# Mutating a minibinder against a Mycolicibacterium DUF86 protein

The starting design was a 79-residue helical minibinder, and its target was a DUF86 domain-containing protein from Mycolicibacterium.

Target sequence: MGLNSVQRERICGHLEFGVSRLRDLKASDVPSRAALENVDVLDAVLMKLQGAGESLHGVERAVNPKRKEDSKDPHYLDVRYPSEHWKGARHLRNIISHGYVTVDNDIVWDVIQNHVDGLIADMIAVIRDLSP

Starting binder: YREVRAILDSGASTREGQRALRRFRRRFKRSIRDMRRIIREIRNDPESRSNELLQYALRAARYYKRKFQETLREVERAL

The binder lay against the target mainly through its second and third helices. From helix 2, S31 and D34 hydrogen-bonded to target H98, while M35, I38, E41 and I42 covered the target's helical stretch from H91 to H98. From helix 3, L53, Y56 and A60 met a largely nonpolar surface including target L92, I95, I107 and V111, and Y64 and F68 reached the loop around target Y100. Between the helices, D45 formed a salt bridge with target K87.

All structures and binding effects here were computed and would need testing by experiment. Each round mutated the template, the best binder up to that point.

## Round 1: L54S and Y63V

L54, in helix 3, rested on target K87 and G88, while Y63 had no steady contact. With L54S and Y63V, the binder was predicted to be about on par with the template, which was retained. No reliable pose emerged, however, so the tie was weak evidence that either side chain was dispensable.

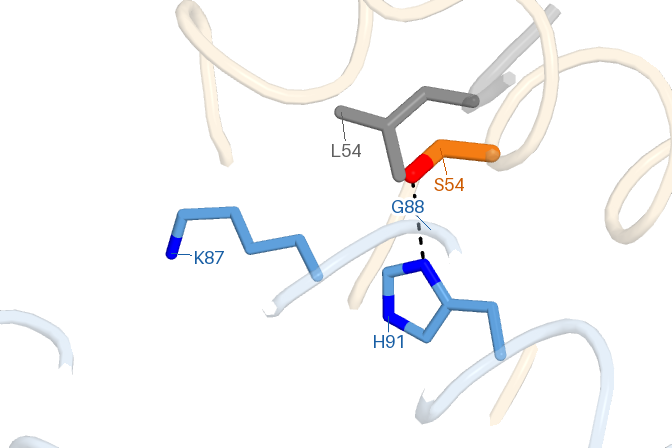
L54S near target K87, G88 and H91, with the old side chain gray, the new one orange and target residues blue. Dashes in these pictures mark polar contacts in a single prediction; the text follows the consensus of the predictions, so the two can differ.

## Round 2: L53F

L53, early in helix 3, sat against target G88, L92, V111 and H115. The thing to know about L53F was that it greatly strengthened the predicted interaction. Phenylalanine kept those partners and added target H85 and A89. Small residues such as glycine and alanine leave room on a helix surface, and the flat ring probably filled it better than leucine had. This mutant became the template.

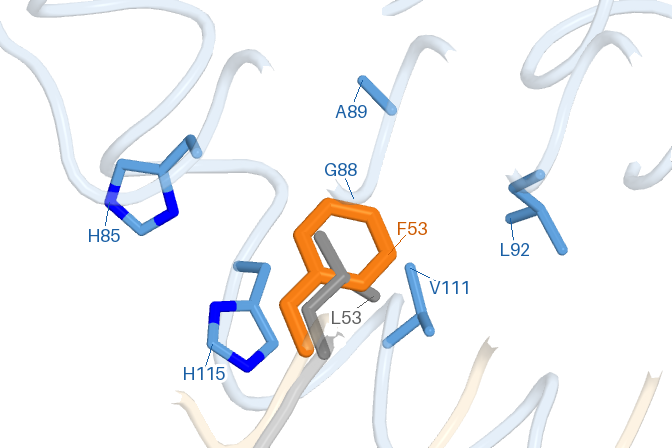
L53F among target H85, G88, A89, L92, V111 and H115.

## Round 3: E41P

E41, in helix 2, leaned on target H91. With E41P, the binder ranked far below the template in predicted binding and was set aside. It could not be placed confidently on the target. Proline lacks the backbone hydrogen that a helix uses for bonding, so it may have distorted this part of the binding face.

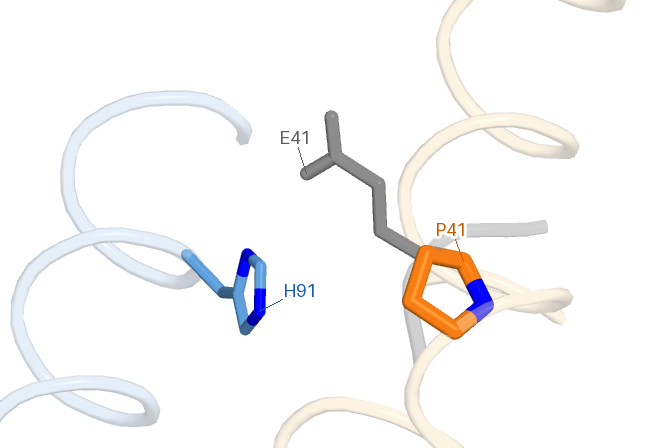
E41P beside target H91.

## Round 4: S31D

S31, in helix 2, touched target H98 and hydrogen-bonded to it. The S31D mutant was expected to bind less avidly than the template and was dropped. Aspartate still touched H98 but lost the hydrogen bond, and binder Y64 lost contact with target Y100. A small hydroxyl apparently suited this spot better than a carboxylate, which cannot donate a hydrogen bond.

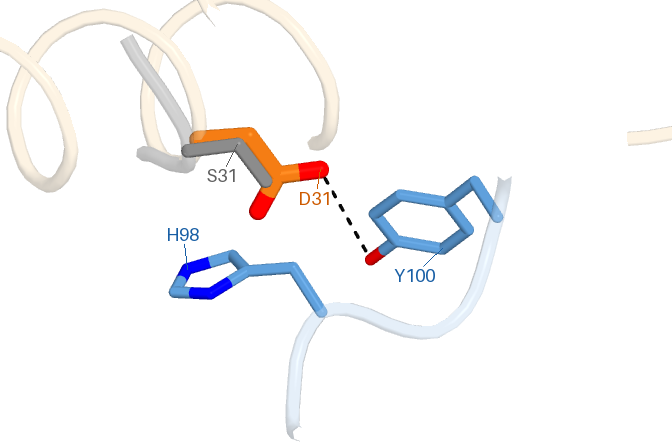
S31D with target H98 and Y100.

## Round 5: A61I

A61, in helix 3, lay against target I95. A61I gave what was likely a much poorer binder, and the template stood. The mutant had no dependable pose. Alanine probably allowed a close approach to the target helix that the bulkier, branched isoleucine obstructed.

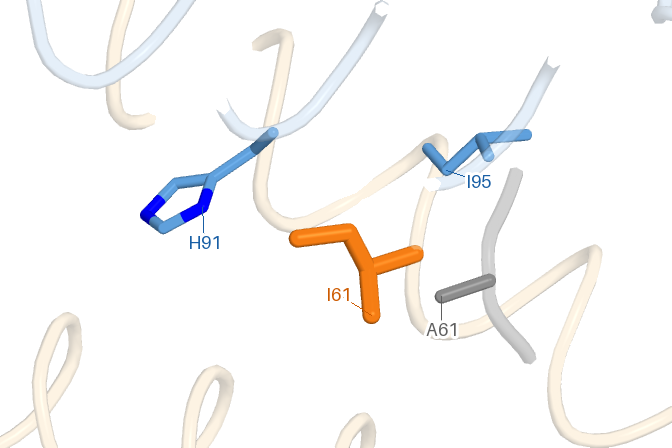
A61I near target H91 and I95.

## Round 6: E47D

In the template, E47 reached from the loop between helices 2 and 3 to form a salt bridge with target K87. E47D weakened the predicted interaction and was not kept. Aspartate made no steady target contact, although binder Y64 picked up target T102. The charge was unchanged, so the shorter side chain probably fell short of the lysine.

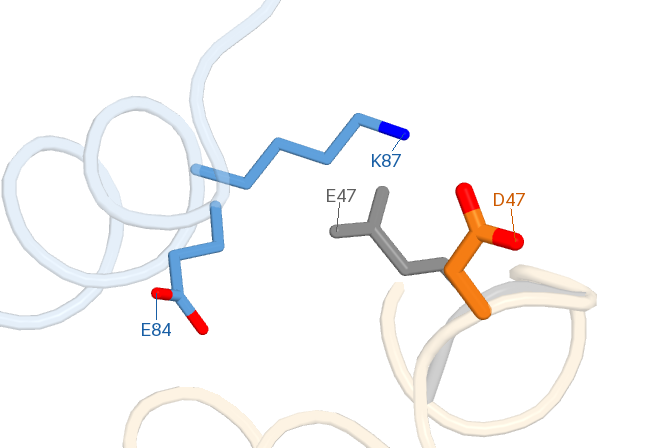
E47D near target E84 and K87.

## Round 7: F53Y

F53 occupied the pocket lined by target H85, G88, A89, L92, V111 and H115. With F53Y, the binder likely ranked far below the template, so phenylalanine stayed. No convincing pose was found. The added hydroxyl may have crowded the pocket or been buried without a suitable partner.

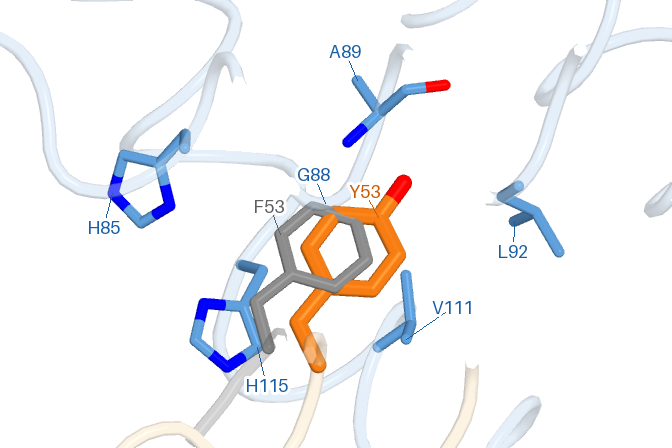
F53Y with target H85, G88, A89, L92, V111 and H115.

## Round 8: I42Y and F68K

I42, in helix 2, contacted target H91, and F68, in helix 3, contacted target H98. The I42Y and F68K mutant was expected to bind far less avidly than the template and was discarded. Its placement on the target was uncertain. Tyrosine might have been too large, or lysine a poor substitute for a nonpolar ring, but the two effects could not be separated.

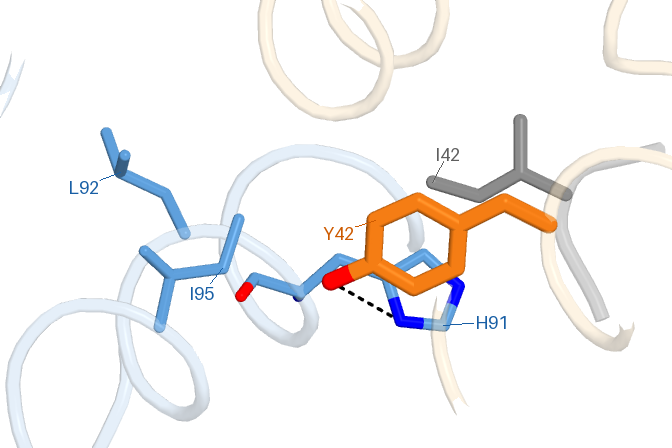
I42Y near target H91, L92 and I95.

## Round 9: F28L and K67Q

F28, in helix 2, had no steady target contact, and K67, in helix 3, only grazed target T102. Together, F28L and K67Q made what was likely a better binder, and both entered the template. L28 still made no steady contact, while Q67 settled against target V101. Binder Y64 also shifted from target Y100 to V101. Neutral glutamine may have fitted this loop better, or leucine may have adjusted the binder's own packing, but neither was tried alone.

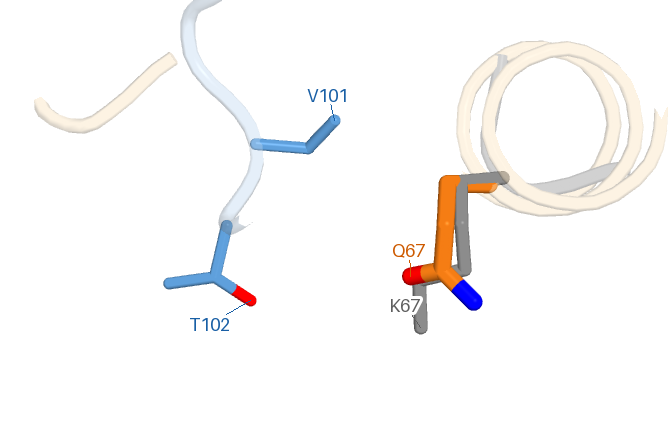
K67Q beside target V101 and T102.

## Round 10: D45Q and L54M

Loop residue D45 and helix 3 residue L54 both touched target K87, with D45 also forming a salt bridge. The pair D45Q and L54M sharply weakened the predicted interaction and was rejected. No pose could be trusted. Removing a charge partner of K87 was a plausible cause, though the longer, more flexible methionine could also have contributed.

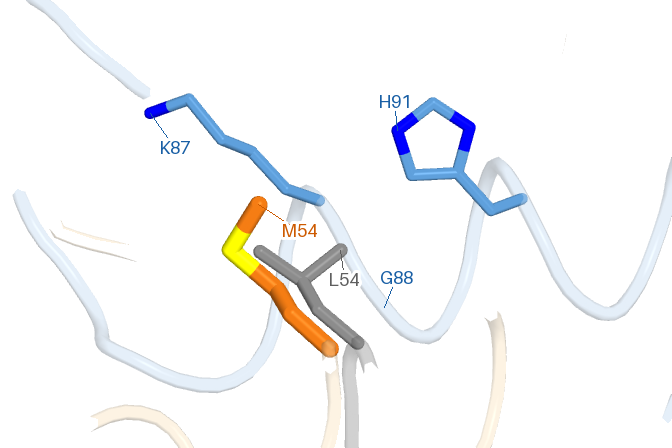
L54M near target K87, G88 and H91.

## Round 11: I38L

I38, in helix 2, fitted against target H91, N94 and I95. With I38L, predicted binding ranked far below that of the template, which was unchanged. Leucine kept H91 and I95 but lost N94, and a hydrogen bond from binder E52 to target H115 disappeared. The two side chains are the same size, so the position of the branch probably mattered to how the helices seated.

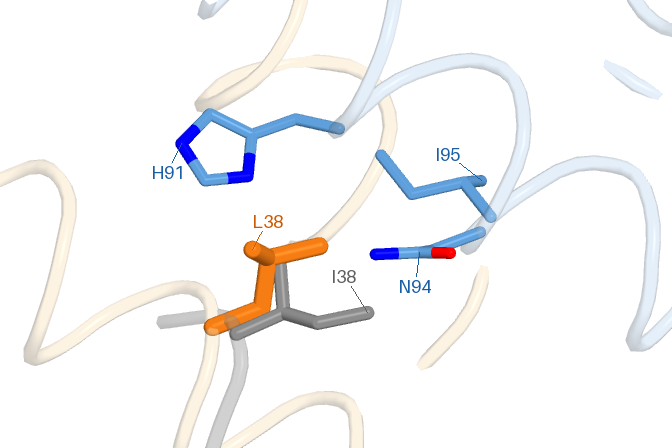
I38L against target H91, N94 and I95.

## Round 12: R59W

R59, in helix 3, formed a salt bridge with target D104 and lay along target I107. The R59W mutant was expected to bind much less avidly and went no further. Tryptophan touched both residues but could not pair with the charge. Binder Y64 gained a hydrogen bond to the backbone of target V103, while binder E52 and Y56 both lost target H115. This acidic edge seemed to favor a flexible, positive side chain over a bulky ring.

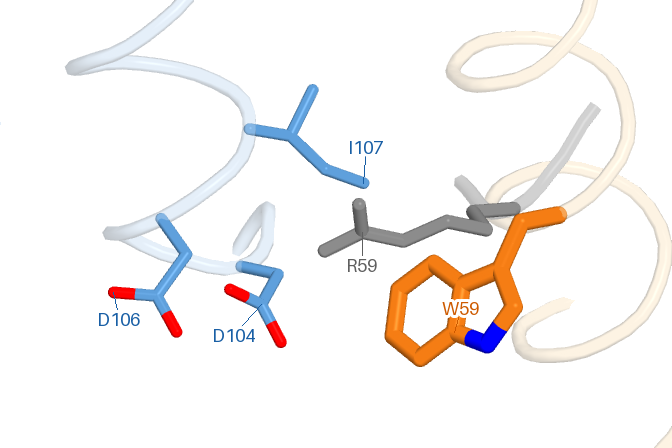
R59W near target D104, D106 and I107.

## Round 13: F53W and Y63H

F53 filled the pocket around target G88 and L92, while Y63 only brushed target T102. F53W with Y63H was likely a far poorer binder, and neither was adopted. W53 hydrogen-bonded to target H85 and H115 and reached L119, whereas H63 had no steady contact. Binder Y56 and Y64 gained hydrogen bonds to target D110 and the T102 backbone, respectively, and binder I38 lost target N94.

These mostly added contacts did not explain the result. Like tyrosine, tryptophan may have been too large or polar for the pocket, but Y63H could have shared the blame.

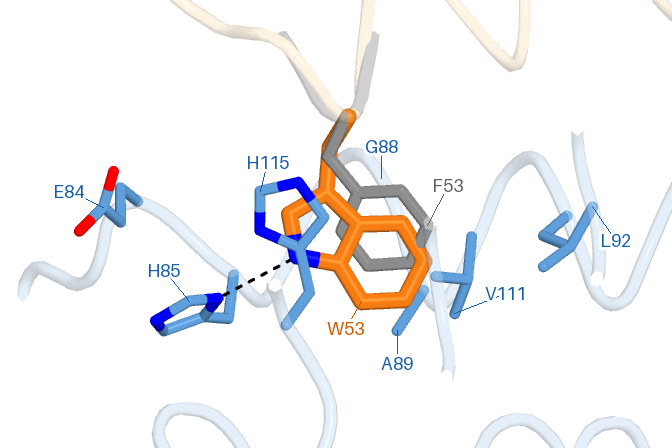
F53W among target H85, G88, A89, L92, V111 and H115.

## Round 14: A60L

A60, in helix 3, touched only target I95. A60L strengthened the predicted interaction and was carried into the template. Leucine kept I95 and extended to target V103 and I107, and binder Y56 gained a hydrogen bond to target N114. Unlike its neighbor A61, this alanine apparently faced spare nonpolar space that a larger side chain could fill.

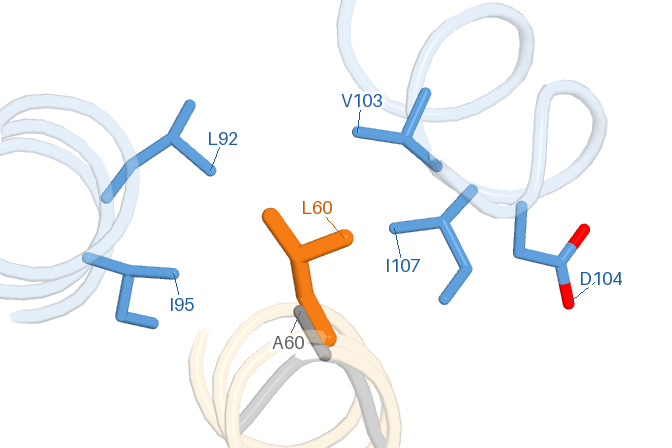
A60L with target L92, I95, V103, D104 and I107.

## Round 15: E47L

Loop residue E47 still formed its salt bridge with target K87. With E47L, the binder likely ranked far below the template, so glutamate remained. Leucine found no steady contact, and binder D45 stopped packing against K87, although binder Y1 gained target V101. Taken with E47D, this suggested that the position needed both negative charge and reach.

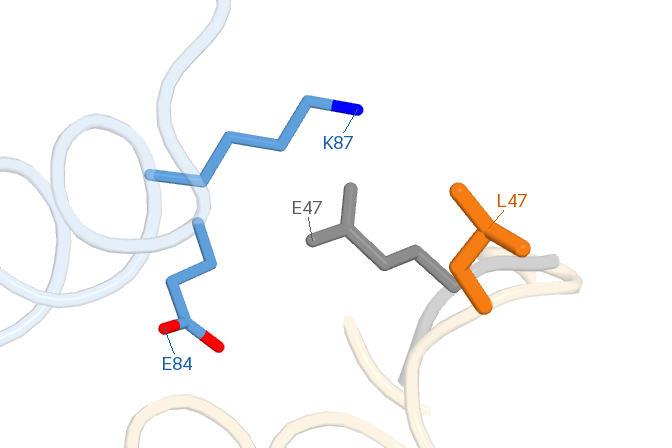
E47L near target E84 and K87.

## Round 16: R27Q and E52K

R27, in helix 2, had no steady target contact, while E52, in helix 3, hydrogen-bonded to target H115. The R27Q and E52K mutant was expected to bind less avidly and was passed over. Q27 remained off the interface, and K52 only skimmed H115. Losing the hydrogen-bond acceptor was the more obvious explanation, but an indirect effect of R27Q was not excluded.

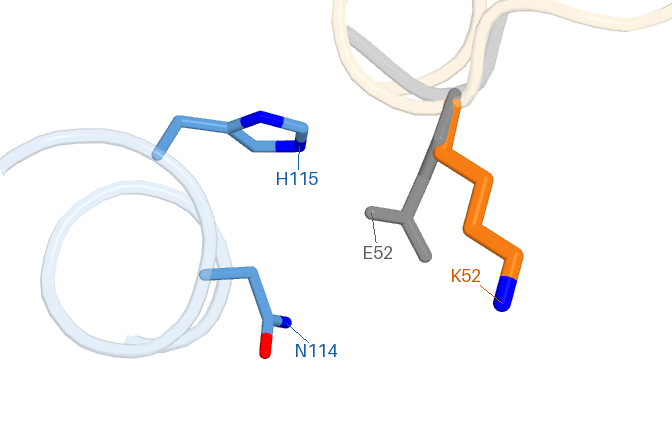
E52K near target N114 and H115.

## Round 17: N51Y

N51, in the loop before helix 3, hydrogen-bonded to the backbone of target E84. N51Y produced what was likely a poorer binder, and the template was kept. Tyrosine lay against E84 without that bond, and binder L60 lost target V103. The compact amide probably provided an anchor that ring contact could not replace.

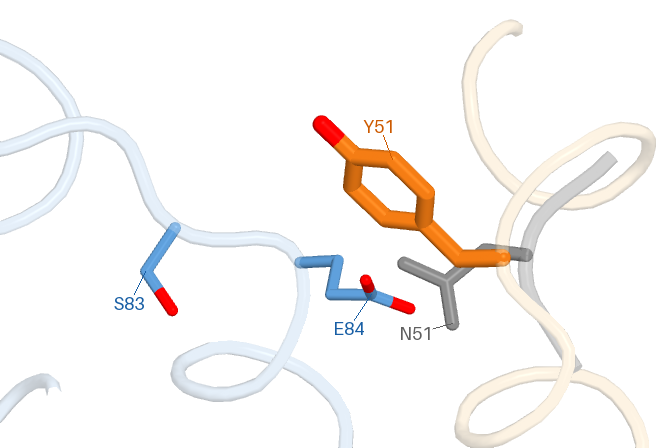
N51Y beside target S83 and E84.

## Round 18: Y1R

Y1, at the binder's N-terminus, rested on target Y100. Y1R left the predicted interaction about the same and was not taken up. Arginine gave up Y100 and made only a glancing contact with target T102, suggesting that the terminal ring contributed little.

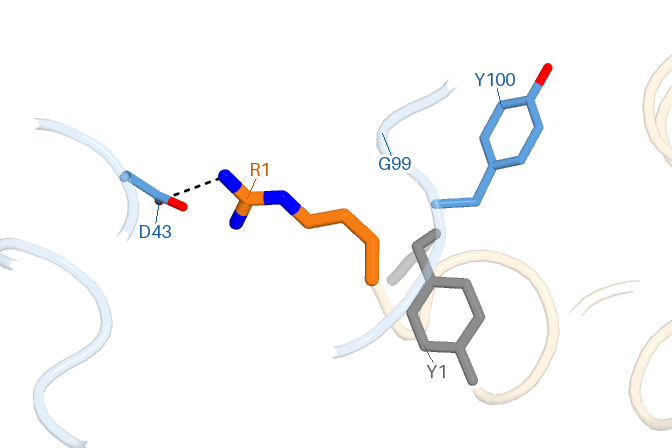
Y1R near target D43, G99 and Y100, with the old binder laid onto the new pose.

## Round 19: F68L

F68, in helix 3, contacted target H98 and Y100. With F68L, the binder likely ranked alongside the template, which stayed in place. Leucine kept Y100 and exchanged H98 for target V101. Binder E52, Y63 and Y64 also gained packing against target H115, D104 and G99, respectively. A nonpolar side chain seemed sufficient here, with no clear need for a ring.

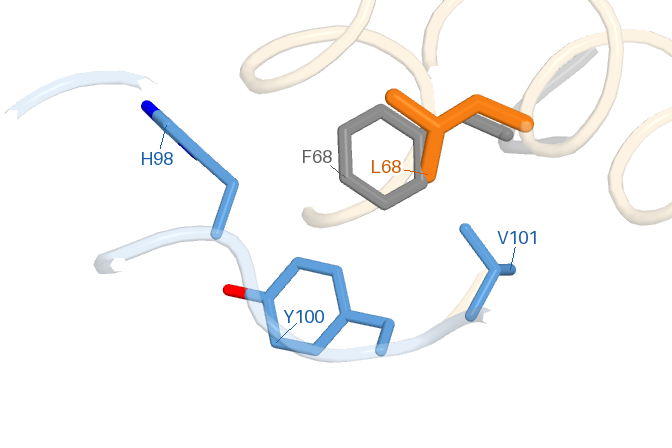
F68L with target H98, Y100 and V101.

## The final design

The best design was the template from round 14, carrying F28L, L53F, A60L and K67Q. It was predicted to bind far better than the starting design, with a confidently modelled interface. In this complex L28 touched target Y100, while Q67 was no longer among the steady contacts, so the source of that pair's benefit remained uncertain.

Final binder: YREVRAILDSGASTREGQRALRRFRRRLKRSIRDMRRIIREIRNDPESRSNEFLQYALRLARYYKRQFQETLREVERAL

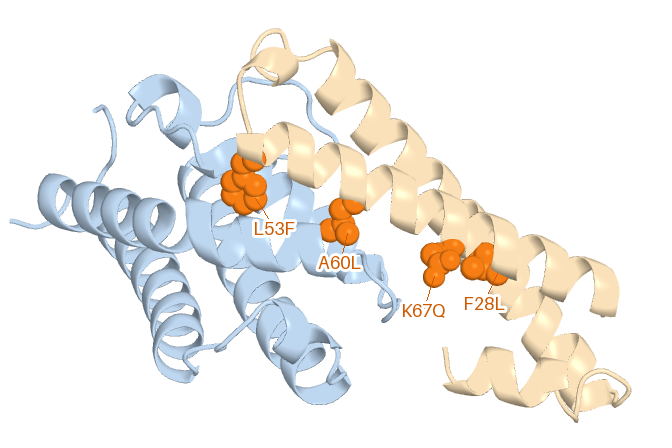
The whole final complex, with the target pale blue, the binder pale orange and side chains that differ from the start as orange spheres.

## What the predictions favored against this target

The predictions favored a closely fitted nonpolar center. Binder position 53 did best with phenylalanine in the pocket around target G88, A89, L92 and V111, and position 60 with leucine across target I95, V103 and I107. Along the target helix bearing H91 and I95, isoleucine was preferred to leucine at 38, and alanine to isoleucine at 61.

Around that center, they favored polar side chains with the right length and charge: S31 at target H98, E47 at target K87, N51 at the backbone of target E84, and R59 at target D104. D45 at target K87 and E52 at target H115 also looked worth keeping, though both were changed only in paired mutations. Near target Y100, positions 1 and 68 tolerated arginine and leucine, respectively.

The predictions argued against proline at 41, extra bulk at 61, a ring larger or more polar than phenylalanine at 53, and trading a salt bridge or hydrogen bond for packing alone. Added bulk helped where nonpolar space appeared to be available, and extra contacts alone did not ensure better predicted binding.